# Fitting a minibinder to a helical face of FlbT

How can a small protein cover exposed aromatic and aliphatic side chains while also satisfying the amides and charges among them? That is the problem posed by a helical surface of the probable flagellum biosynthesis repressor protein FlbT 1 from Bradyrhizobium diazoefficiens.

Target sequence: MALKVELKPHERIIVGNSVITNTDQRARLLIDGENVPILRERDILTPETANTPAKLVYLAVQLMYISPDPQTQHGTYFNLVRDIVTAVPSSWPIIEAINNNILNGDLYRALKDARKLIAYEEKLRGQYEATHPKAEADKDDVSTAA

Starting 70-residue minibinder: MTEYERLRFILEALEFMLRIAEEHAGLSPESRRNLRRVFERVRDELRRRYGGEIDEATERLFEAIEELLR

A model of the two together, with the target as the first chain:
């Protein structure tokens, strides 16, 4: 199925192994191909911005999605999700969905589910901070805050 | 990475997911069916491509995953 993509002026998008940068007018594209990764710039995480466990999972899935050889990320991905589920068992349904999509080869959907994991992580962090004000003070001393 | 190593990683991911599921809340019926389907596909492909060249560690993975899927 062809994918319709609308680009704002100067918006960048990854298509396959290429970066397309739109110019000064809004553009509509129809991208027709099989297994071509498409990722908007706003949805890209880098090693520098992936500073929480859920963001690192997203980054690993992102690298699987855009890489011609995604299996190089499998070990990293599974180590990360093991640590998350061990620490936060309630994350399991989200991680179950991500893993099913990875195993089915639906990396685009796996990436969308990984964003849900990030949102869940942020929700849990907010709930923890609301009930543990002392933890907020301790967090200010740690550079790994989410 | 060889095709053997790629298929082996998928098996390791399956075993991992099944063991974590056993520790927490189990799998949804749909997930269990999906994991079984993926396992059977990968196992059959490994046997088709490599036959008697499959090492003992991989055969143990087959057995472990089969047990977890029962």
């Amino acid at each position: 199925m062809a994918l319709k993509v609308e680009l704002k002026p100067h918006e960048r998008i990854i298509v396959g192994n290429s970066v397309i940068t739109n110019t000064d007018q809004r553009a509509r594209l129809l991208i027709d191909g099989e297994n071509v990764p498409i990722l908007r710039e706003r949805d890209i995480l880098t090693p520098e911005t992936a500073n929480t466990p859920a963001k690192l999972v997203y980054l690993a899935v992102q690298l699987m999605y855009i890489s011609p050889d995604p299996q190089t990320q499998h070990g990293t991905y599974f180590n990360l999700v093991r640590d998350i589920v061990t620490a936060v068992p309630s994350s399991w349904p989200i991680i179950e969905a991500i893993n099913n999509n990875i195993l089915n080869g639906d990396l685009y959907r796996a990436l969308k589910d990984a964003r849900k994991l990030i949102a869940y992580e942020e929700k849990l962090r907010g709930q923890y901070e609301a009930t543990h004000p002392k933890a907020e003070a301790d967090k200010d001393d740690v550079s790994t805050a989410a | 990475m060889t095709e053997y190593e790629r298929l082996r990683f998928i098996l390791e991911a399956l075993e991992f997911m099944l063991r974590i599921a056993e520790e927490h809340a189990g799998l949804s019926p749909e997930s269990r069916r999906n994991l079984r389907r993926v396992f059977e596909r990968v196992r059959d492909e490994l046997r088709r491509r490599y036959g008697g060249e499959i090492d003992e560690a991989t055969e143990r993975l087959f057995e472990a995953i089969e047990e977890l899927l029962r």

All structures and binding outcomes here are computed, not measured, and may be mistaken. Each round mutates the best binder so far, called the template.

## The first helix

In round 1, what do A13S and M17Q achieve in the first helix, where neither old residue has reliable contacts because the starting design has no dependable pose?

The variant ranks just as poorly as the start, which remains the template. The two polar side chains are not enough to settle its placement.

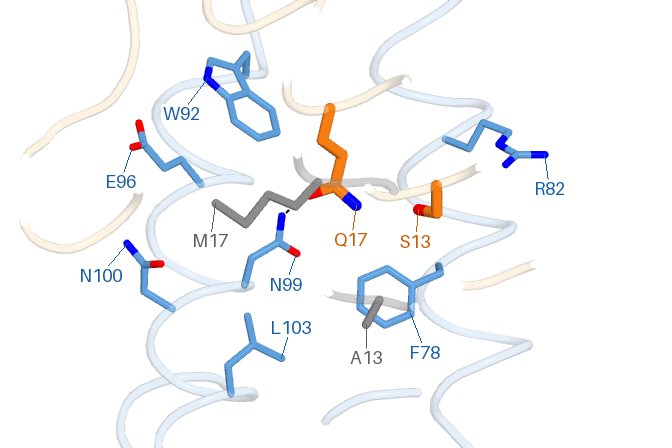
A13S and M17Q near target F78, N99 and L103, with old side chains gray, new ones orange and target residues blue. Each close-up shows one of several predicted models, with close polar atoms joined by dashes; the text goes by what most predictions agree on, which may be fewer bonds.

Round 2 adds a hydroxyl to binder F9, whose contacts are likewise undefined. How does F9Y fare?

It ranks no better and is dropped. The pose stays uncertain, leaving no contacts to interpret.

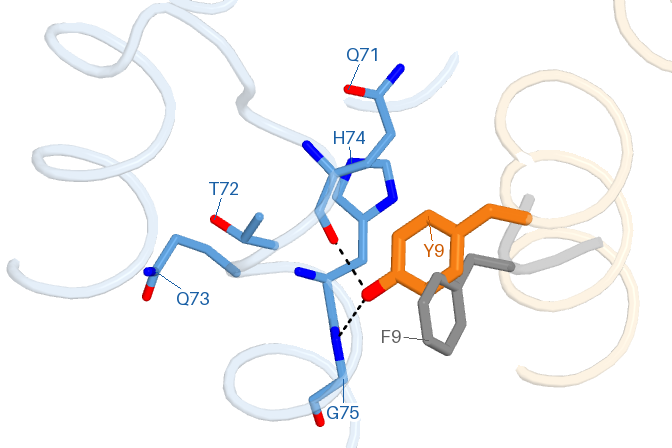
F9Y with target Q71, T72 and H74.

What happens when round 3 combines F9R and A13S on the same unplaced helix?

This pair ranks better and becomes the template. R9 lies against target Q71 and hydrogen-bonds to its backbone, while S13 hydrogen-bonds to target H74 and touches target F78. These bonds plausibly fix the helix's position, though neither mutation is tested alone.

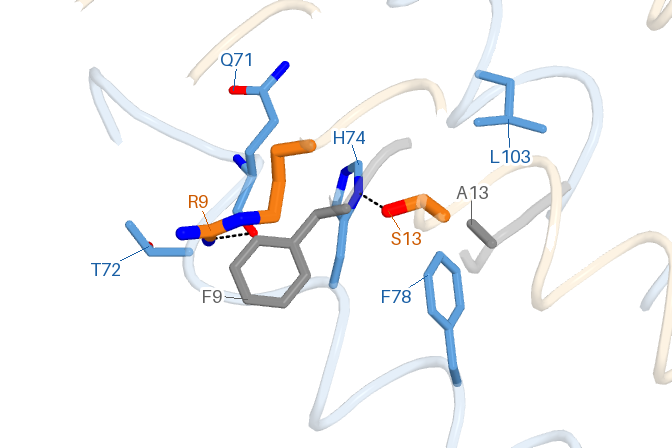
F9R and A13S with target Q71, H74 and F78.

## The loop and the helix leading into it

Binder L27, in the loop, only grazes target W92 and E96. What does L27R do in round 4?

The design ranks far worse, so leucine stays. Arginine might seem a partner for the glutamate, but the binder no longer docks reliably. Leucine's faint contacts do not explain so large a loss.

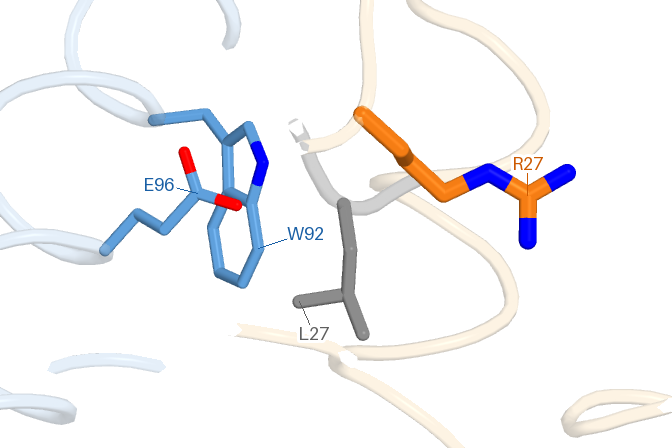
L27R with target W92 and E96.

Binder I20 rests against target R82 and W92. How does round 5's I20Y compare?

It ranks worse and is set aside. The pose becomes uncertain, perhaps because tyrosine's long, rigid side chain fits poorly where a compact one sat.

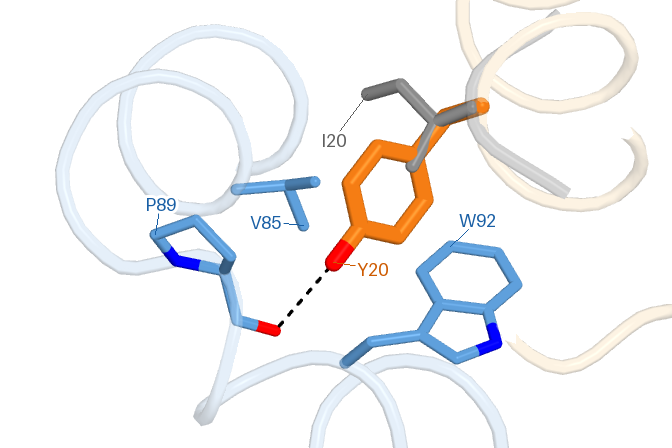
I20Y with target V85, P89 and W92, the old binder laid onto the new pose.

Round 6 revisits L27 and its light touch on target W92 and E96. What comes of L27M?

The ranking hardly moves, and the template is retained. Methionine brushes only target E96. Elsewhere, binder E23 gains a salt bridge to target R82 while binder M17 leaves target L103, so gains and losses may cancel.

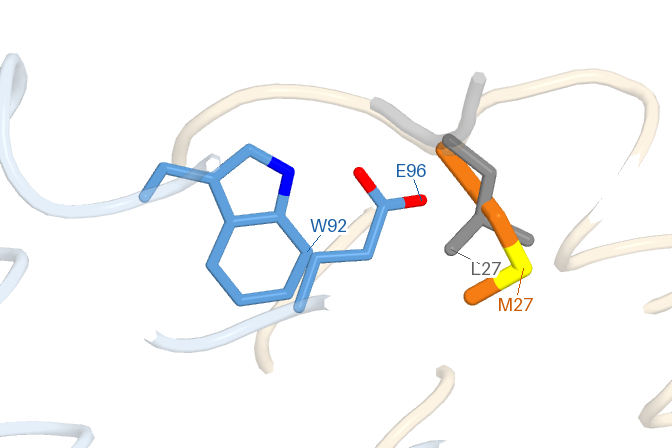
L27M with target W92 and E96.

Binder R9 hydrogen-bonds to the backbone of target Q71. What follows when round 7 reverses its charge with R9E?

A far worse ranking follows, and arginine is kept. No dependable pose remains. Glutamate's side chain cannot donate a hydrogen bond to a backbone carbonyl, which may be part of the reason.

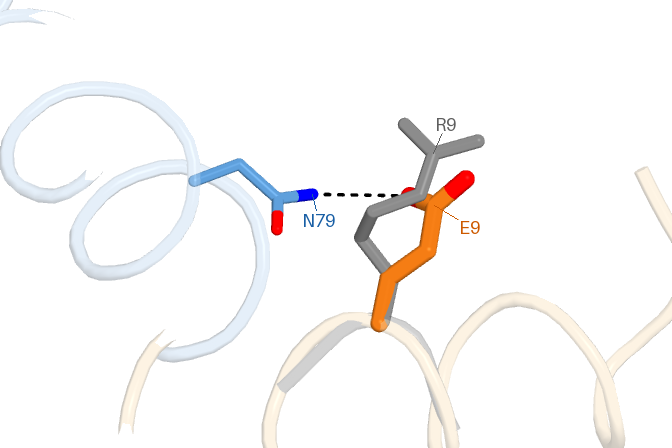
R9E with target N79, the old binder superimposed on the new pose.

Binder F16 touches target F78 and R82, binder M17 touches target N99 and L103, and binder L27 skims target W92 and E96. How do F16Q, M17Q and L27P perform together in round 8?

They rank far better, and all three enter the template. Q17 keeps both of methionine's partners and adds a hydrogen bond to target N99. Q16 still meets target F78, and P27 just reaches target E96. Binder H24 settles against target W92, although some contacts elsewhere disappear. Amide pairing and a stiffer loop could both help, but their effects cannot be separated.

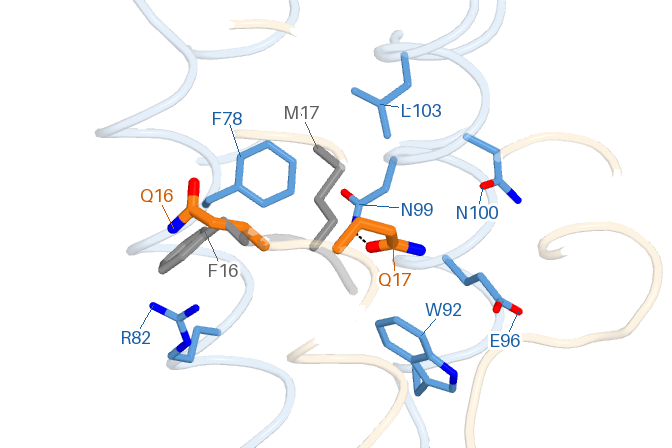
F16Q and M17Q with target F78, R82, N99 and L103.

Binder Q17 now bonds to target N99, and binder A21 sits against target W92. What is the effect of Q17N with A21V in round 9?

The pair ranks far worse and is discarded. N17 leaves target N99 and L103 for target W92, which V21 also touches, and binder S13 loses its bond to target H74. Either the shorter amide or the bulkier valine could be displacing the helix.

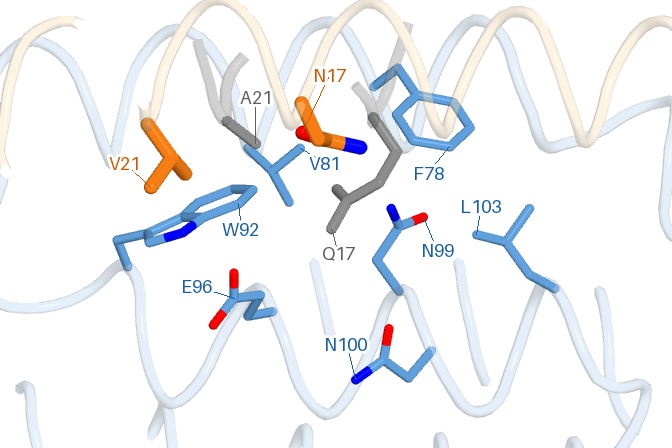
Q17N and A21V with target W92, N99 and L103.

## Across both helices

Binder F39, in the second helix, makes no lasting contact with the target. Where does F39L land in round 10?

It ranks worse, so phenylalanine remains. Leucine has no steady target contact either, yet the pose shifts, taking binder R9 and I10 off target Q71. The ring may support the interface through the binder's own packing.

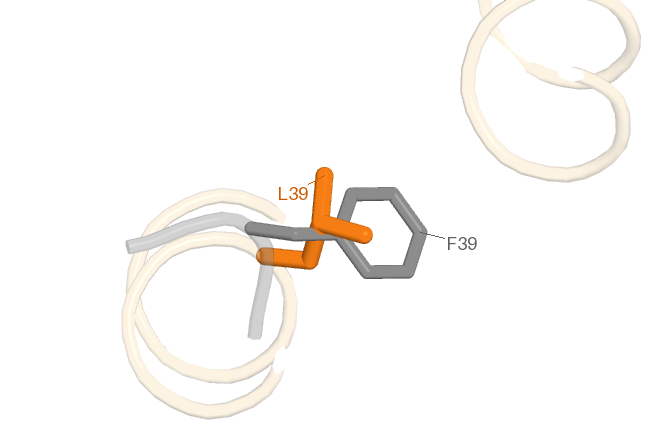
F39L with the old binder laid onto the new pose and no target residue close enough to draw.

Binder R6 touches target Q71, binder S13 bonds to target H74, and binder Q16 lies on target F78. What does round 11 yield with R6Q, S13Y and Q16E?

The result ranks far worse and is not carried forward. Y13 reaches target I102, L103 and the backbone of N99, and E16 forms a salt bridge with target R82. However, Q6 loses touch with the target, and binder Q17 trades its bond to target N99 for one to N100. The new contacts seem to cost more useful ones, though no single mutation can be blamed.

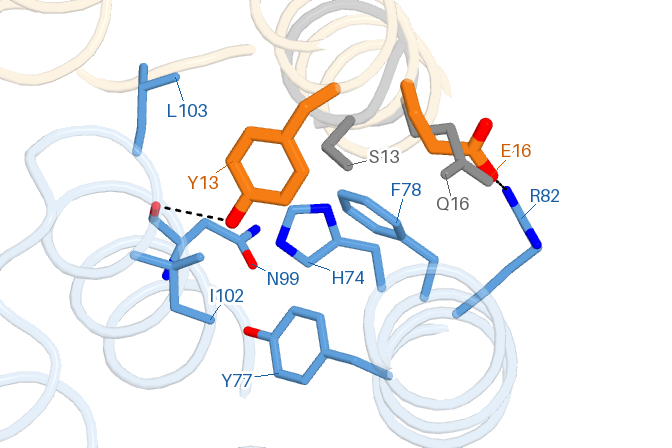
S13Y and Q16E with target H74, F78, R82 and N99.

Binder S31 hydrogen-bonds to target E96 and N100. How does S31Q, another polar residue, do in round 12?

Glutamine ranks far worse, and serine stays. The binder's placement becomes unreliable, suggesting that this spot has room for a short hydroxyl but not a long amide.

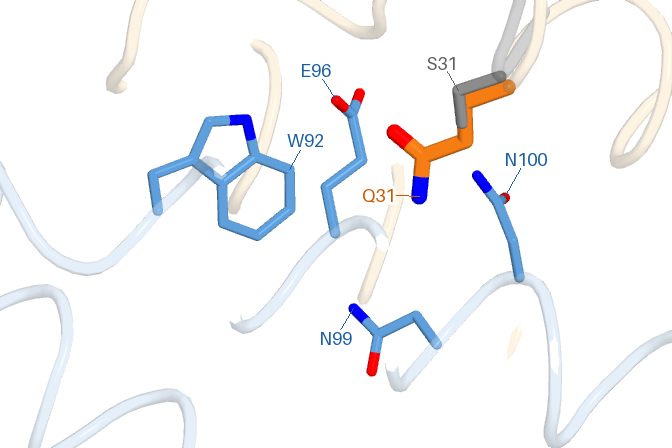
S31Q with target E96 and N100.

Binder H24 nestles against target V85, P89 and W92, while binder P29 and E30 have no stable target partners. What do H24L, P29E and E30K bring in round 13?

The trio ranks worse, leaving the template unchanged. L24 keeps target V85 and W92 but misses P89, and the other two still make no steady contact. The cost might lie in that lost packing or in removing proline from the start of the second helix.

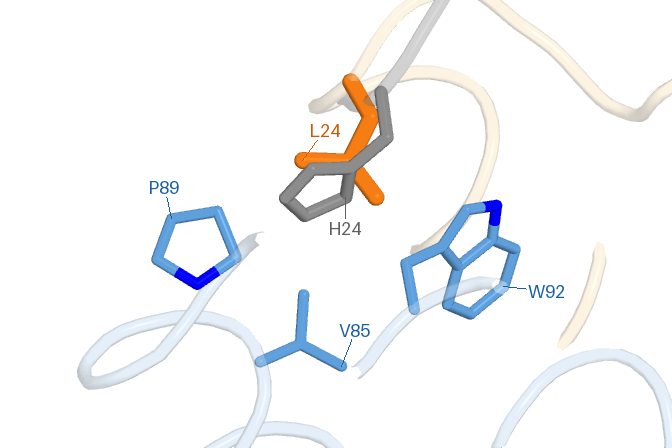
H24L with target V85, P89 and W92.

Binder S13 and N34 hydrogen-bond to target H74 and N104, respectively. What if round 14 makes both nonpolar, with S13A and N34L?

The design ranks about the same and is not adopted. Both bonds vanish, but A13 still fits against target H74 and F78, and L34 lies along target N100 and N104. Packing, together with a new bond from binder Q17 to target N100, may compensate.

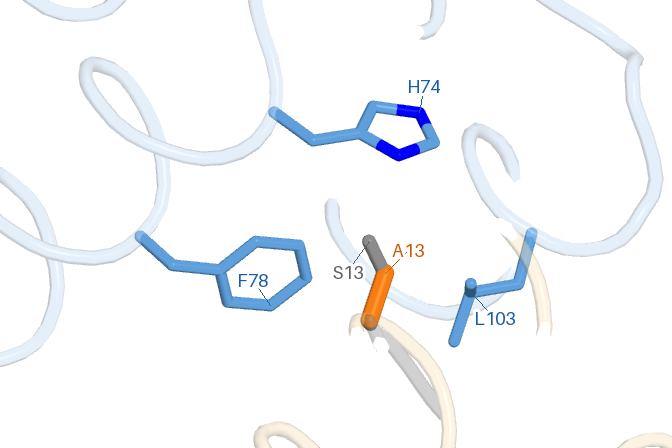
S13A with target H74, F78 and L103.

Binder Q17 bonds to target N99 and touches target L103. How does Q17N fare alone in round 15?

It ranks better and becomes the template. N17 preserves those contacts and adds target F78, while binder N34 gains a bond to target N100. The shorter amide probably fits more snugly. This also points to A21V as the trouble in round 9, at least alongside N17.

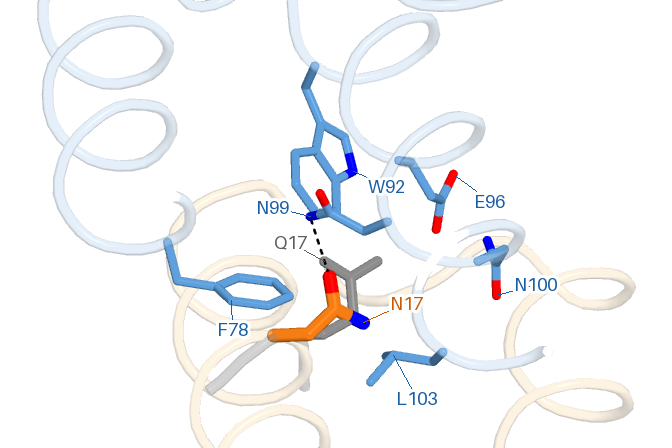
Q17N with target F78, N99 and L103.

## The whole interface

The design from round 15 is the best overall. It carries F9R, A13S, F16Q, M17N and L27P, ranks far better than the start and has a confidently predicted interface.

Final sequence: MTEYERLRRILESLEQNLRIAEEHAGPSPESRRNLRRVFERVRDELRRRYGGEIDEATERLFEAIEELLR

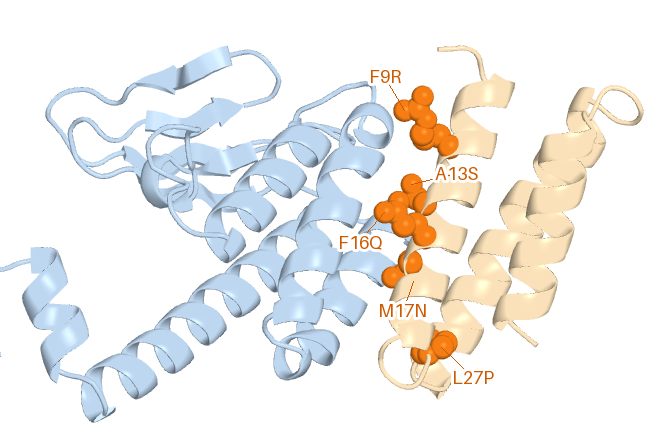
The final complex, with the target pale blue, the binder pale orange and side chains that differ from the start as orange spheres.

Along the binder's first helix, the predictions favor arginine at 9 beside target Q71, a small residue at 13 against target H74 and F78, and an amide at 17, preferably asparagine, bonded to target N99. In the best model, binder Q16 also bonds to target N79, and binder E23 pairs with target R82. Binder I20, A21 and H24 cover target W92, while binder L14 and V38 cover target L103.

In the second helix, they favor serine at 31 for target E96 and N100, and phenylalanine at 39 despite its lack of direct contact. Asparagine at 34 bonds to target N100 and N104, though leucine is tolerated alongside S13A.

The predictions disfavor glutamate at binder position 9, arginine at 27, and the larger side chains tried at 20, 21 and 31. Overall, they favor compact nonpolar packing interspersed with short, well-placed hydrogen-bonding groups.